The starting design is a 64-residue helical minibinder that rests mainly its first two helices against the target, a bacterial CdiA-CT RNase A domain-containing protein from Eubacteriales. All structures and binding effects described here are computed, not measured.

Target sequence: MTFEQYKKRKEAIAGWYDTYVNETYTKLSRFGHLMEYHLNKSDRYLMGRCKRIHKNTSSFVGTPEDVMALIRGCLLENREELIEYLANEEDTEPWELVGVIHGNITGKVITTSPEHDWKQGALPCSEYLISIKKDPHAANHFVITSAYPFF

Starting binder: MLRRLRRMSKEQLRRFLNYKMNKFISEGKVSPELKEYLSKLLEEDQEKFIEEFHEVLKRIEGVK

Structure prediction before any mutation:
């Protein structure tokens, strides 16, 4: 790919990106499935899942609208870096964004740590992850594969 | 991955380091002592941190 071809590709991607973030995100359609595991889940649900998958499990606590606004804000804050990622055909790795939970949202985690006494319940956490993959079959050429609080 | 790390601010690097190292520690793949070493390195020499952290990511996750 020449520099001029790359530049034109970036401009096209910027158009998709702005459309996707503003339209699809507000409709919940793209990651409602993924949010099903990490939105308003009980401590019991998270503990059961933690045992089953042998990994930390977590949930946002808040309205779907507030959580989606949080995620949209993170995507907009990282717009230039994500457009560069999407334009670079050689970069096939998932893109991981770390944000800070704020507003009327909290996060909680059940951990595999021996120091975490589950009788105390899920631990509060203030950071979250958004994981993104390129997807040539998606209209916007990427999907949010997961978003969740982490500790 | 190296390019992404070099575009990050120091604050972004602190958050990303915390995320990845806590994940790896919870999975038994690295020690808490390695996380502490990399945390100090980030504050002392960001360029060397980026190179060493990138090598950890390559070893554990196979990133480029």
């Amino acid at each position: 790919m020449t520099f001029e071809q790359y530049k034109k590709r970036k401009e096209a991607i910027a158009g998709w990106y702005d459309t996707y973030v503003n339209e699809t995100y507000t409709k919940l359609s793209r990651f409602g499935h993924l949010m099903e595991y990490h939105l308003n889940k009980s401590d019991r649900y998270l503990m059961g899942r933690c045992k089953r998958i042998h990994k930390n499990t977590s949930s946002f606590v808040g309205t779907p609208e507030d959580v989606m606004a949080l995620i949209r804000g993170c995507l907009l804050e990282n717009r230039e870096e994500l457009i560069e990622y999407l334009a670079n055909e050689e970069d096939t790795e998932p893109w991981e964004l770390v944000g800070v939970i704020h507003g009327n949202i909290t996060g909680k985690v059940i951990t595999t740590s021996p120091e975490h006494d589950w009788k105390q319940g899920a631990l509060p956490c203030s950071e979250y992850l958004i994981s993104i993959k390129k997807d040539p079959h998606a209209a916007n050429h990427f999907v949010i594969t997961s978003a969740y609080p982490f500790f | 991955m190296l390019r992404r790390l070099r575009r990050m601010s120091k604050e972004q690097l602190r958050r990303f380091l915390n995320y990845k190292m806590n994940k790896f520690i919870s999975e038994g793949k690295v020690s808490p002592e390695l996380k502490e070493y990399l945390s100090k390195l980030l504050e002392e020499d960001q360029e060397k941190f980026i190179e060493e952290f990138h090598e950890v990511l390559k070893r554990i996750e196979g990133v480029k």

Arginines on the binder's first helix pair with the target's Glu84 and Asp91, while its second helix crosses a sheet bearing Glu96, Val98 and Glu127. Each mutant is compared with the reference, the best design so far. Swaps are always in the binder.

## Positions 15 and 64

Are Arg15Val and Lys64Asn likely to hurt, given that Arg15 lies on the target's Val98 and Val100 and pairs with Glu127, while Lys64 grazes Glu93?

Yes, predicted binding falls, and no reliable placement emerges. Valine may be too short to cover this patch, though either swap could be responsible.

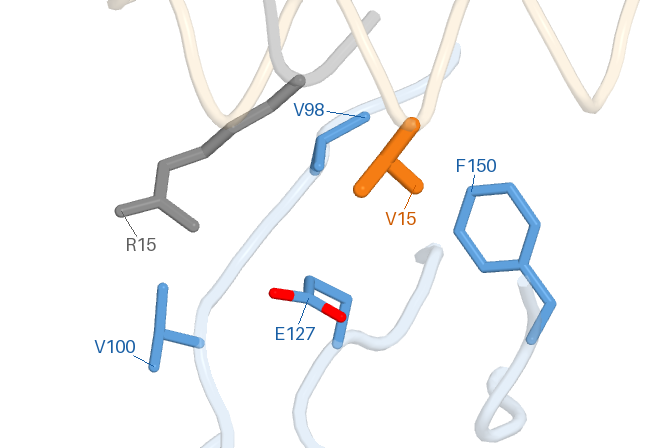
Arg15Val near Val98, Val100 and Glu127, with the old side chain gray, the new one orange and target residues blue. The close-ups each come from a single predicted structure, whose polar contacts are dashed; a bond that most other predictions lack is treated as absent in the text.

## Positions 4 and 20

Arg4 rests on the target's Tyr85 and Trp95, forms a salt bridge with Asp91 and hydrogen-bonds to the backbone of Glu93 and Pro94. Lys20 pairs with Glu96. What do Arg4Ser and Lys20His do?

They impair predicted binding and leave the pose uncertain. Both remove positive charge facing an acidic surface, a plausible cost.

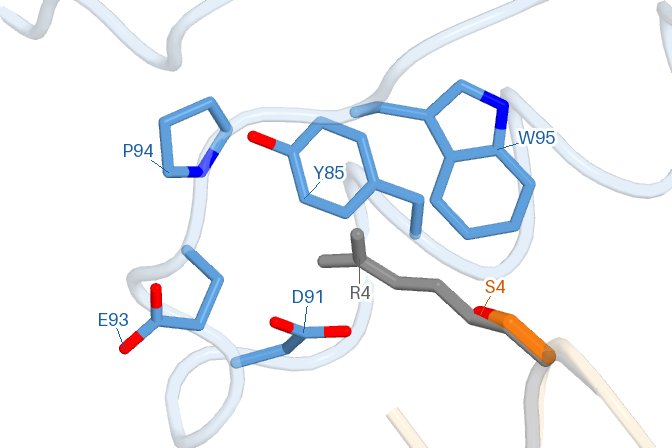
Arg4Ser near Asp91 and Trp95, laid onto the reference pose.

## Positions 12 and 16

Gln12 only brushes the target's Asn78, and Phe16 its Glu96 and Val98. Is it true that Gln12Arg and Phe16Tyr would impair recognition?

No, predicted recognition improves, and this becomes the reference. Arg12 lies against Glu81 in a salt bridge and hydrogen-bonds to the Glu96 backbone, while Tyr16 also hydrogen-bonds to Glu96. Both plausibly turn loose contacts into specific ones. The binder's Glu61 also moves clear of Glu96.

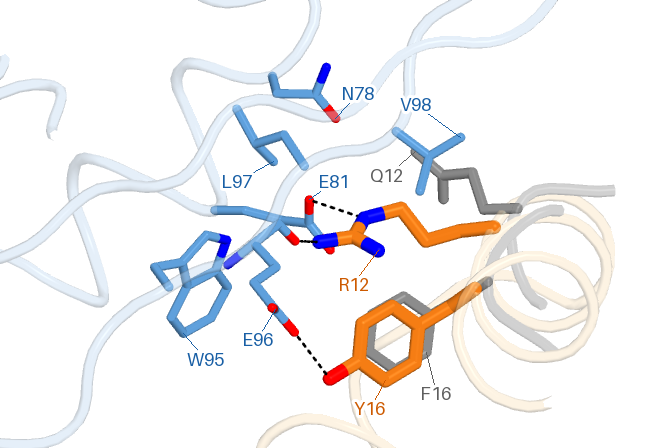
Gln12Arg and Phe16Tyr near Glu81, Glu96 and Val98.

## Positions 4, 18 and 27

Arg4 holds the target's Asp91 and Trp95, Asn18 hydrogen-bonds to Glu127, and Glu27 has no lasting contact. Is the Arg4Glu, Asn18Asp, Glu27Asp mutant a stronger binder?

No, it is predicted to be far weaker, with no dependable pose. New acids beside Asp91 and Glu127 would probably be repelled.

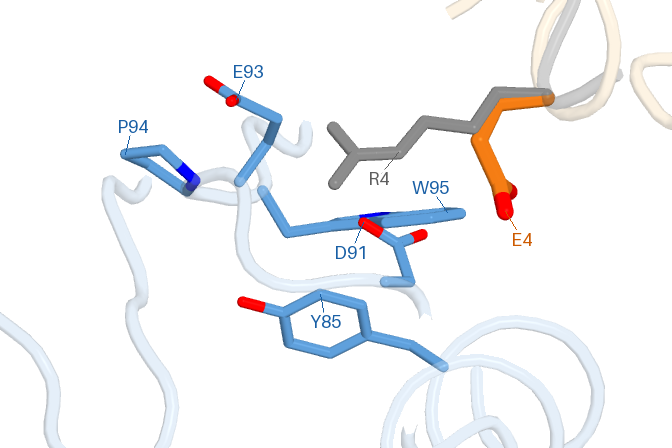
Arg4Glu near Asp91 and Trp95, laid onto the reference pose.

## Positions 3 and 19

Arg3 now only skims the target's Tyr6 and Asn88. Tyr19 hydrogen-bonds to Glu96 and lies against Val98, Leu129 and Phe150. Are Arg3Asp and Tyr19Leu affinity-enhancing, affinity-reducing or neutral?

Affinity-reducing, by prediction, and the placement is unclear. Leucine may fit the patch poorly, or Asp3 may be unwelcome near so many acids.

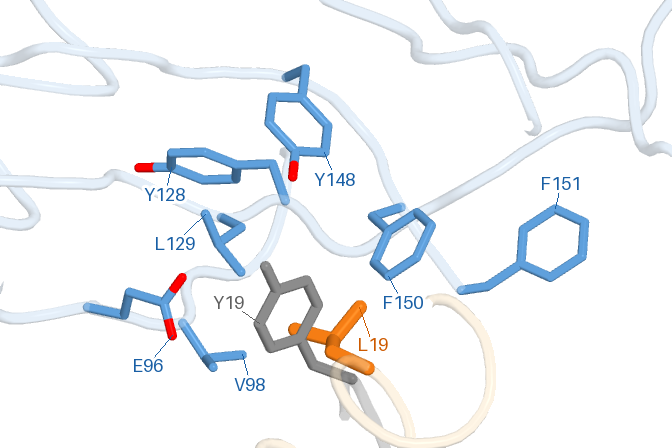
Tyr19Leu near Glu96, Val98, Leu129 and Phe150.

## Positions 4 and 7

With Arg4 paired to the target's Asp91 and Arg7 to Glu84, which way do Arg4Met and Arg7Lys push binding?

Sharply downward in the model, with no settled pose. Lysine keeps its charge, but methionine cannot reproduce arginine's salt bridge or hydrogen bonding, making it the likelier cause.

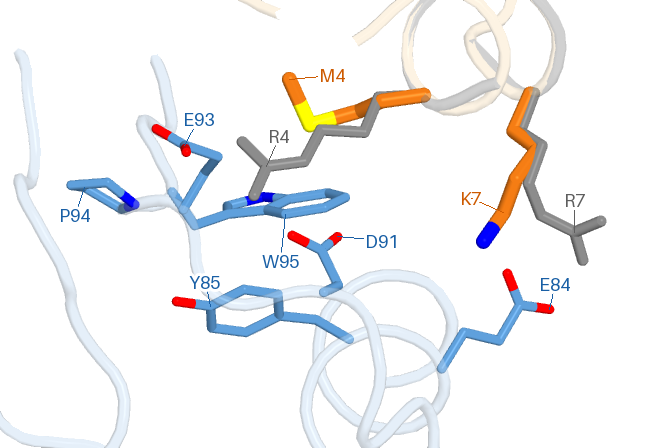
Arg4Met and Arg7Lys near Glu84, Asp91 and Trp95, laid onto the reference pose.

## Position 4

Is Arg4Pro, alone at the site touching the target's Tyr85, Asp91 and Trp95, likely to hurt?

Yes, predicted binding drops steeply, and the binder finds no convincing position. Proline lacks arginine's reach and charge, and may also distort the helix.

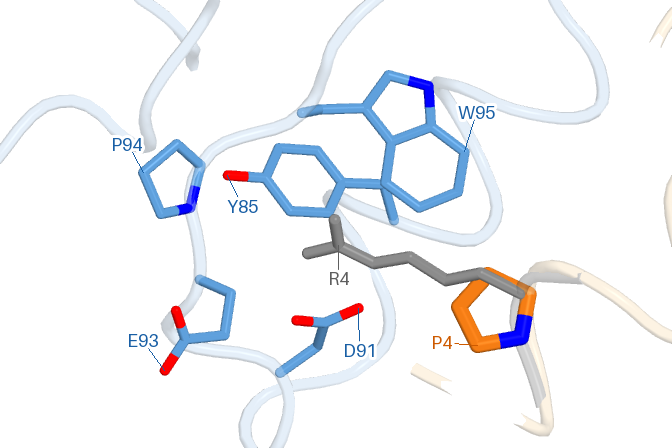
Arg4Pro near Tyr85, Asp91 and Trp95, laid onto the reference pose.

## Positions 4, 15 and 19

Arg4, Arg15 and Tyr19 engage the target's Asp91, Glu127 and Glu96 respectively, along with nearby hydrophobic residues. What do Arg4Trp, Arg15Tyr and Tyr19Phe do?

They greatly impair predicted binding, leaving no trustworthy pose. Aromatic rings apparently cannot make up for the lost charges and hydroxyl, though the blame cannot be divided.

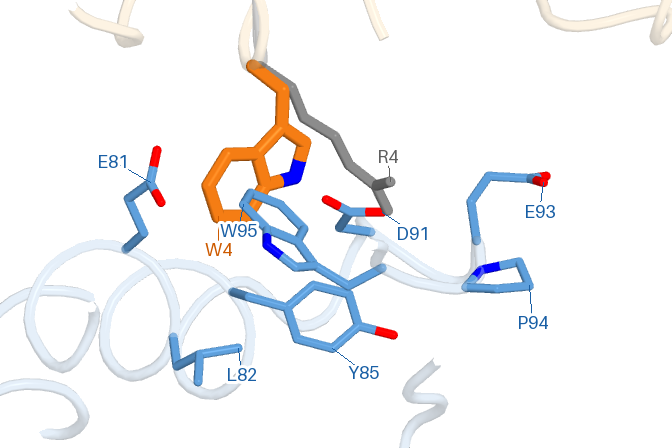
Arg4Trp near Tyr85, Asp91 and Trp95, laid onto the reference pose.

## Positions 19, 23 and 32

Tyr19 spans the target's Glu96, Val98, Leu129 and Phe150, while Lys23 and Pro32 make no lasting contact. Is it true that Tyr19Ile, Lys23Gln and Pro32Lys would impair recognition?

No, predicted recognition improves, and all are kept. Ile19 nestles against Leu129, Phe150 and Phe151, Gln23 hydrogen-bonds to Tyr148 and lies on Phe150, and Lys32 pairs with Glu115. The binder's Asn22 and Ser26 gain hydrogen bonds to the Phe151 backbone and Asn56, while Asn18 loses its own to Glu127. The wider footprint probably outweighs the losses.

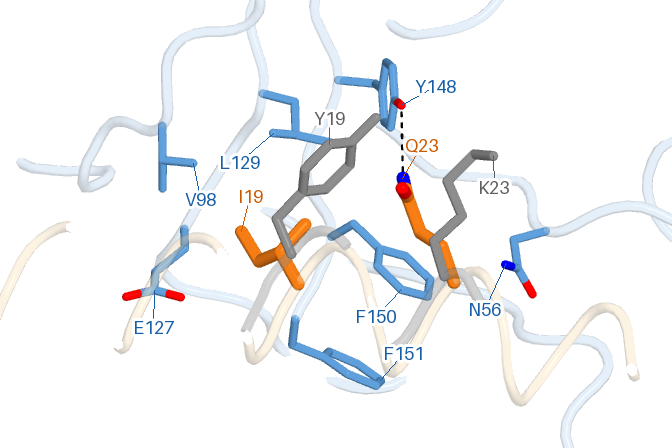
Tyr19Ile and Lys23Gln near Leu129, Tyr148, Phe150 and Phe151.

## Position 26

Ser26 hydrogen-bonds to the target's Asn56 and, through its backbone, to Thr112. Is the Ser26Ala mutant a stronger binder?

No, it is predicted to be much weaker. The Thr112 bond survives, but the Asn56 bond goes and the binder's Ile19 slips off Phe151. These losses may contribute.

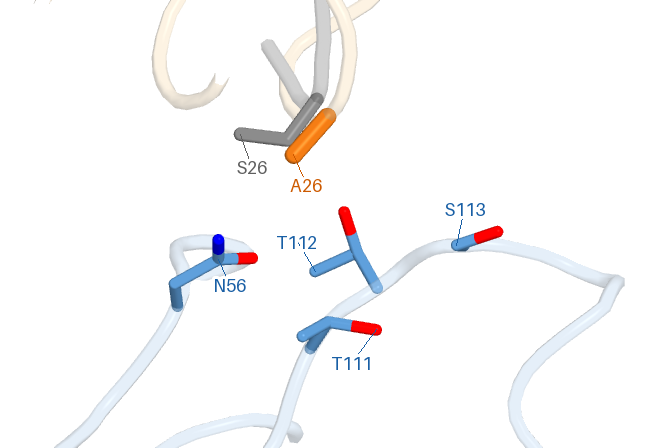
Ser26Ala near Asn56 and Thr112.

## Positions 26 and 49

Ser26 still bonds to the target's Asn56 and Thr112, and Phe49 on the fourth helix has no steady contact. How does Ser26Ala with Phe49Ala classify?

As affinity-enhancing in the prediction, so both are carried forward. Ala26 keeps the Thr112 bond and settles against Ser113. Phe49Ala is the only difference from the previous mutant, yet Ala49 stays off the interface. The contacts do not explain the reversal, though the binder's own packing may shift.

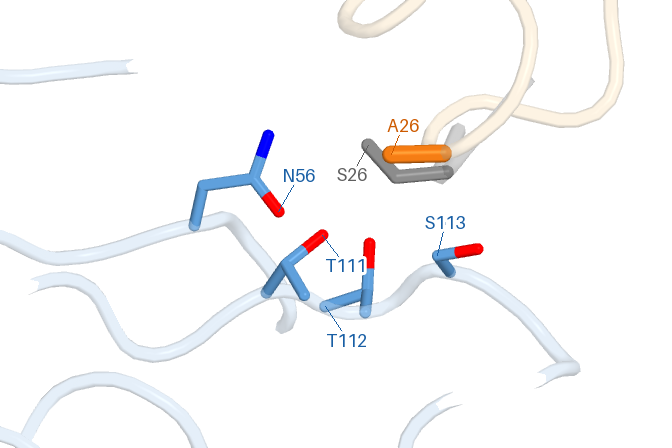
Ser26Ala near Asn56, Thr112 and Ser113.

## Positions 3, 9 and 19

Arg3 grazes the target's Asn88, Ser9 has no lasting contact, and Ile19 sits on Leu129, Phe150 and Phe151. Which way do Arg3Glu, Ser9Asn and Ile19Phe push binding?

Far downward, by prediction, with the pose unresolved. A ring may crowd the site isoleucine fills, or the added acid may be repelled.

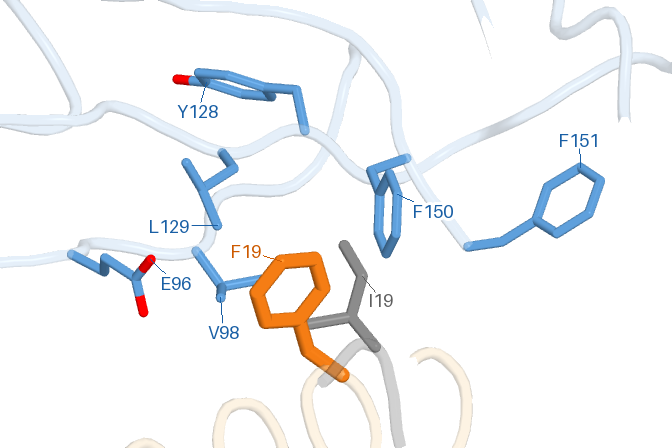
Ile19Phe near Leu129, Phe150 and Phe151.

## Positions 23, 26 and 46

Gln23 contacts the target's Tyr148 and Phe150, Ala26 meets Thr112 and Ser113, and Gln46 has no steady partner. Are Gln23Glu, Ala26Asp and Gln46Arg likely to hurt?

Yes, the predicted loss is large, and no clear pose remains. Putting carboxylates into these close contacts probably costs them their surrounding water.

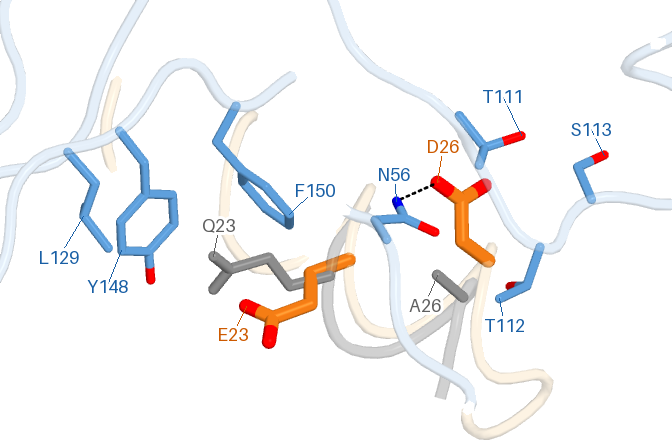
Ala26Asp and Gln23Glu near Thr112, Ser113, Tyr148 and Phe150.

## Positions 20, 25 and 26

Lys20 pairs with the target's Glu96, Ile25 makes no lasting contact, and Ala26 adjoins Thr112 and Ser113. What do Lys20Arg, Ile25Leu and Ala26Asp do?

They severely impair predicted binding, with no reliable placement. The first two are conservative, so suspicion falls on Asp26, shared with the previous mutant but never tested alone.

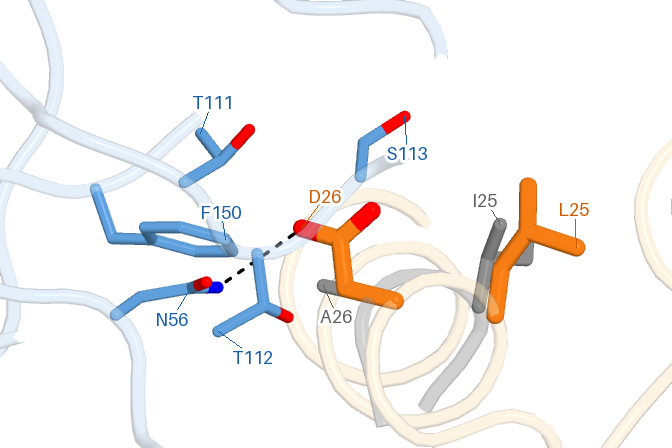
Ala26Asp and Ile25Leu near Asn56, Thr112 and Ser113.

## Position 61

In the current reference, the binder's Glu61 again lies near the target's Glu96. Is it true that Glu61Met would impair recognition?

No, predicted recognition improves, and the swap stays. Met61 only brushes Glu96, so the gain likely comes from removing repulsion.

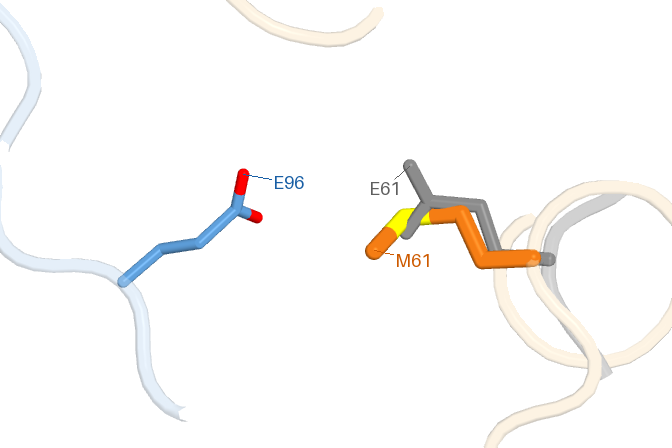
Glu61Met near Glu96.

## Positions 15, 17 and 29

Arg15 covers the target's Val98 and Val100 and pairs with Glu127, while Leu17 and Lys29 lack steady contacts. Is the Arg15Leu, Leu17Phe, Lys29Glu mutant a stronger binder?

Yes, it is predicted to be stronger and becomes the reference. Leu15 lies against Val98, Gly99 and Glu127, the other two stay off the interface, and the binder's Ile19 leaves Leu129 and Glu127. The salt bridge appears dispensable, perhaps because leucine covers the sheet better than valine or tyrosine, though none was tested alone.

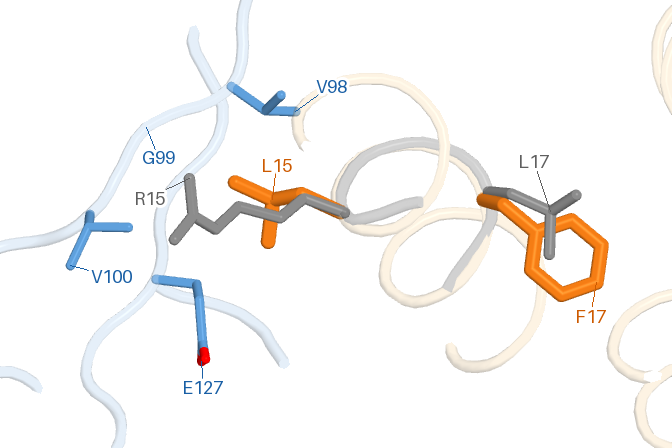
Arg15Leu and Leu17Phe, shown with Val98, Gly99, Val100 and Glu127.

## Position 1

Met1 makes only glancing contact with the target's Glu93. How does Met1Phe classify?

As strongly affinity-reducing in the model. Phe1 merely skims Glu93 and Pro94, which does not explain so large a drop.

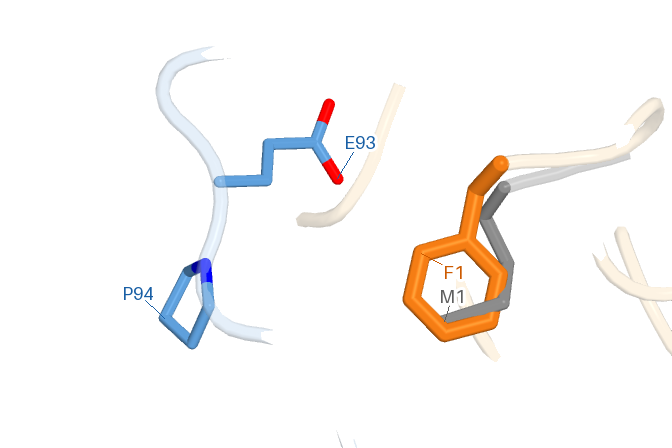
Met1Phe near Glu93 and Pro94.

## Positions 7 and 23

Arg7 pairs with the target's Glu84, and Gln23 engages Tyr148 and Phe150. Which way do Arg7Asp and Gln23Tyr push binding?

Steeply downward, by prediction, and the pose is in doubt. Asp7 would likely repel Glu84, and tyrosine may be too bulky for glutamine's place.

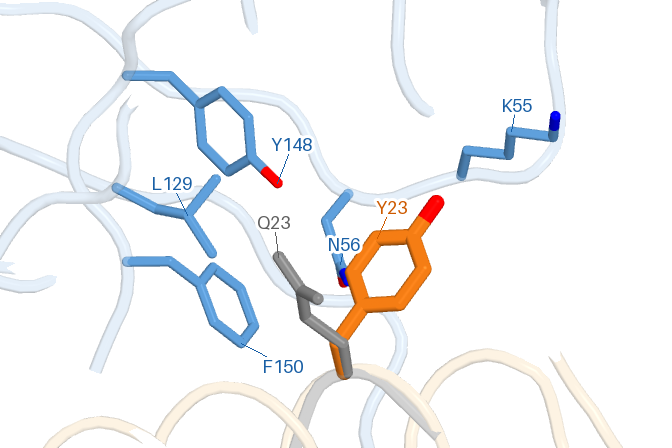
Gln23Tyr near Tyr148 and Phe150, laid onto the reference pose.

## Position 1 again

Is Met1Lys, at the terminus that grazes the target's Glu93, likely to hurt?

Yes, predicted binding falls sharply. Lys1 only brushes Glu93, Pro94 and Glu96. The binder's Arg12 gains a hydrogen bond to the Val98 backbone and Ala26 leaves Ser113, but these small shifts offer no clear explanation.

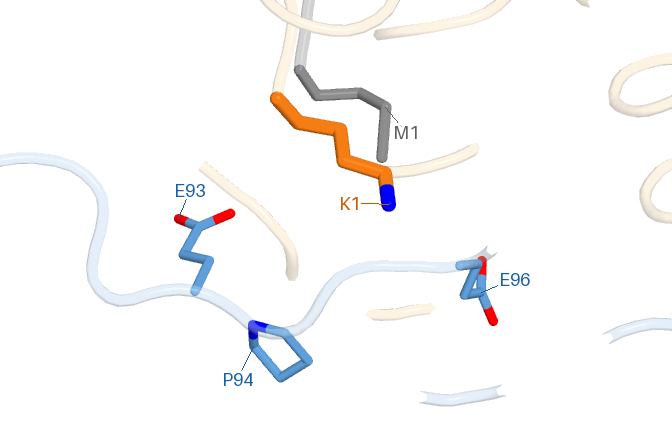
Met1Lys near Glu93, Pro94 and Glu96.

## What the target wants

The best design carries Gln12Arg, Arg15Leu, Phe16Tyr, Leu17Phe, Tyr19Ile, Lys23Gln, Ser26Ala, Lys29Glu, Pro32Lys, Phe49Ala and Glu61Met. It is predicted to bind far better than the start, with a confidently modelled interface.

Final binder: MLRRLRRMSKERLRLYFNIKMNQFIAEGEVSKELKEYLSKLLEEDQEKAIEEFHEVLKRIMGVK

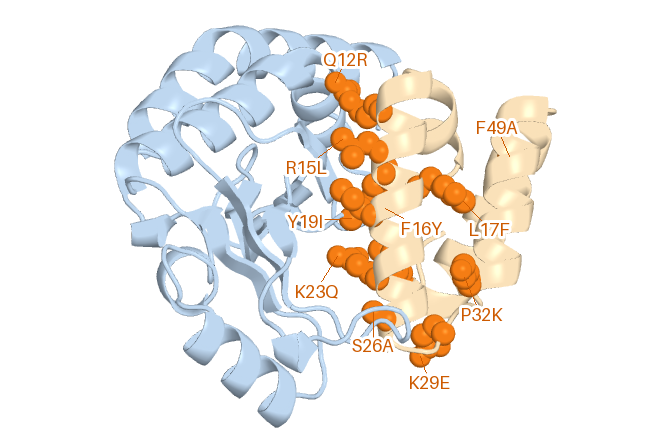
The final complex, with the target pale blue, the binder pale orange and changed side chains as orange spheres.

The predictions favor positive binder residues facing the target's acids: Arg4 at Asp91, Arg7 at Glu84, Arg12 at Glu81, Lys20 at Glu96 and Lys32 at Glu115. Every mutant lacking Arg4 fares worse. In the middle, they favor aliphatic Leu15 and Ile19 over the target's Val98, Phe150 and Phe151, flanked by hydrogen bonds from Tyr16 to Glu96, Asn22 to the Phe151 backbone and Gln23 to Tyr148. Position 26 suits a small residue, with alanine favored only alongside Phe49Ala.

They argue against acids at binder positions 3, 4, 7, 18, 23, 26 and 61, against phenylalanine at 19, and against replacing Met1 with phenylalanine or lysine. Of these warnings, only those for positions 1 and 61 rest on single swaps.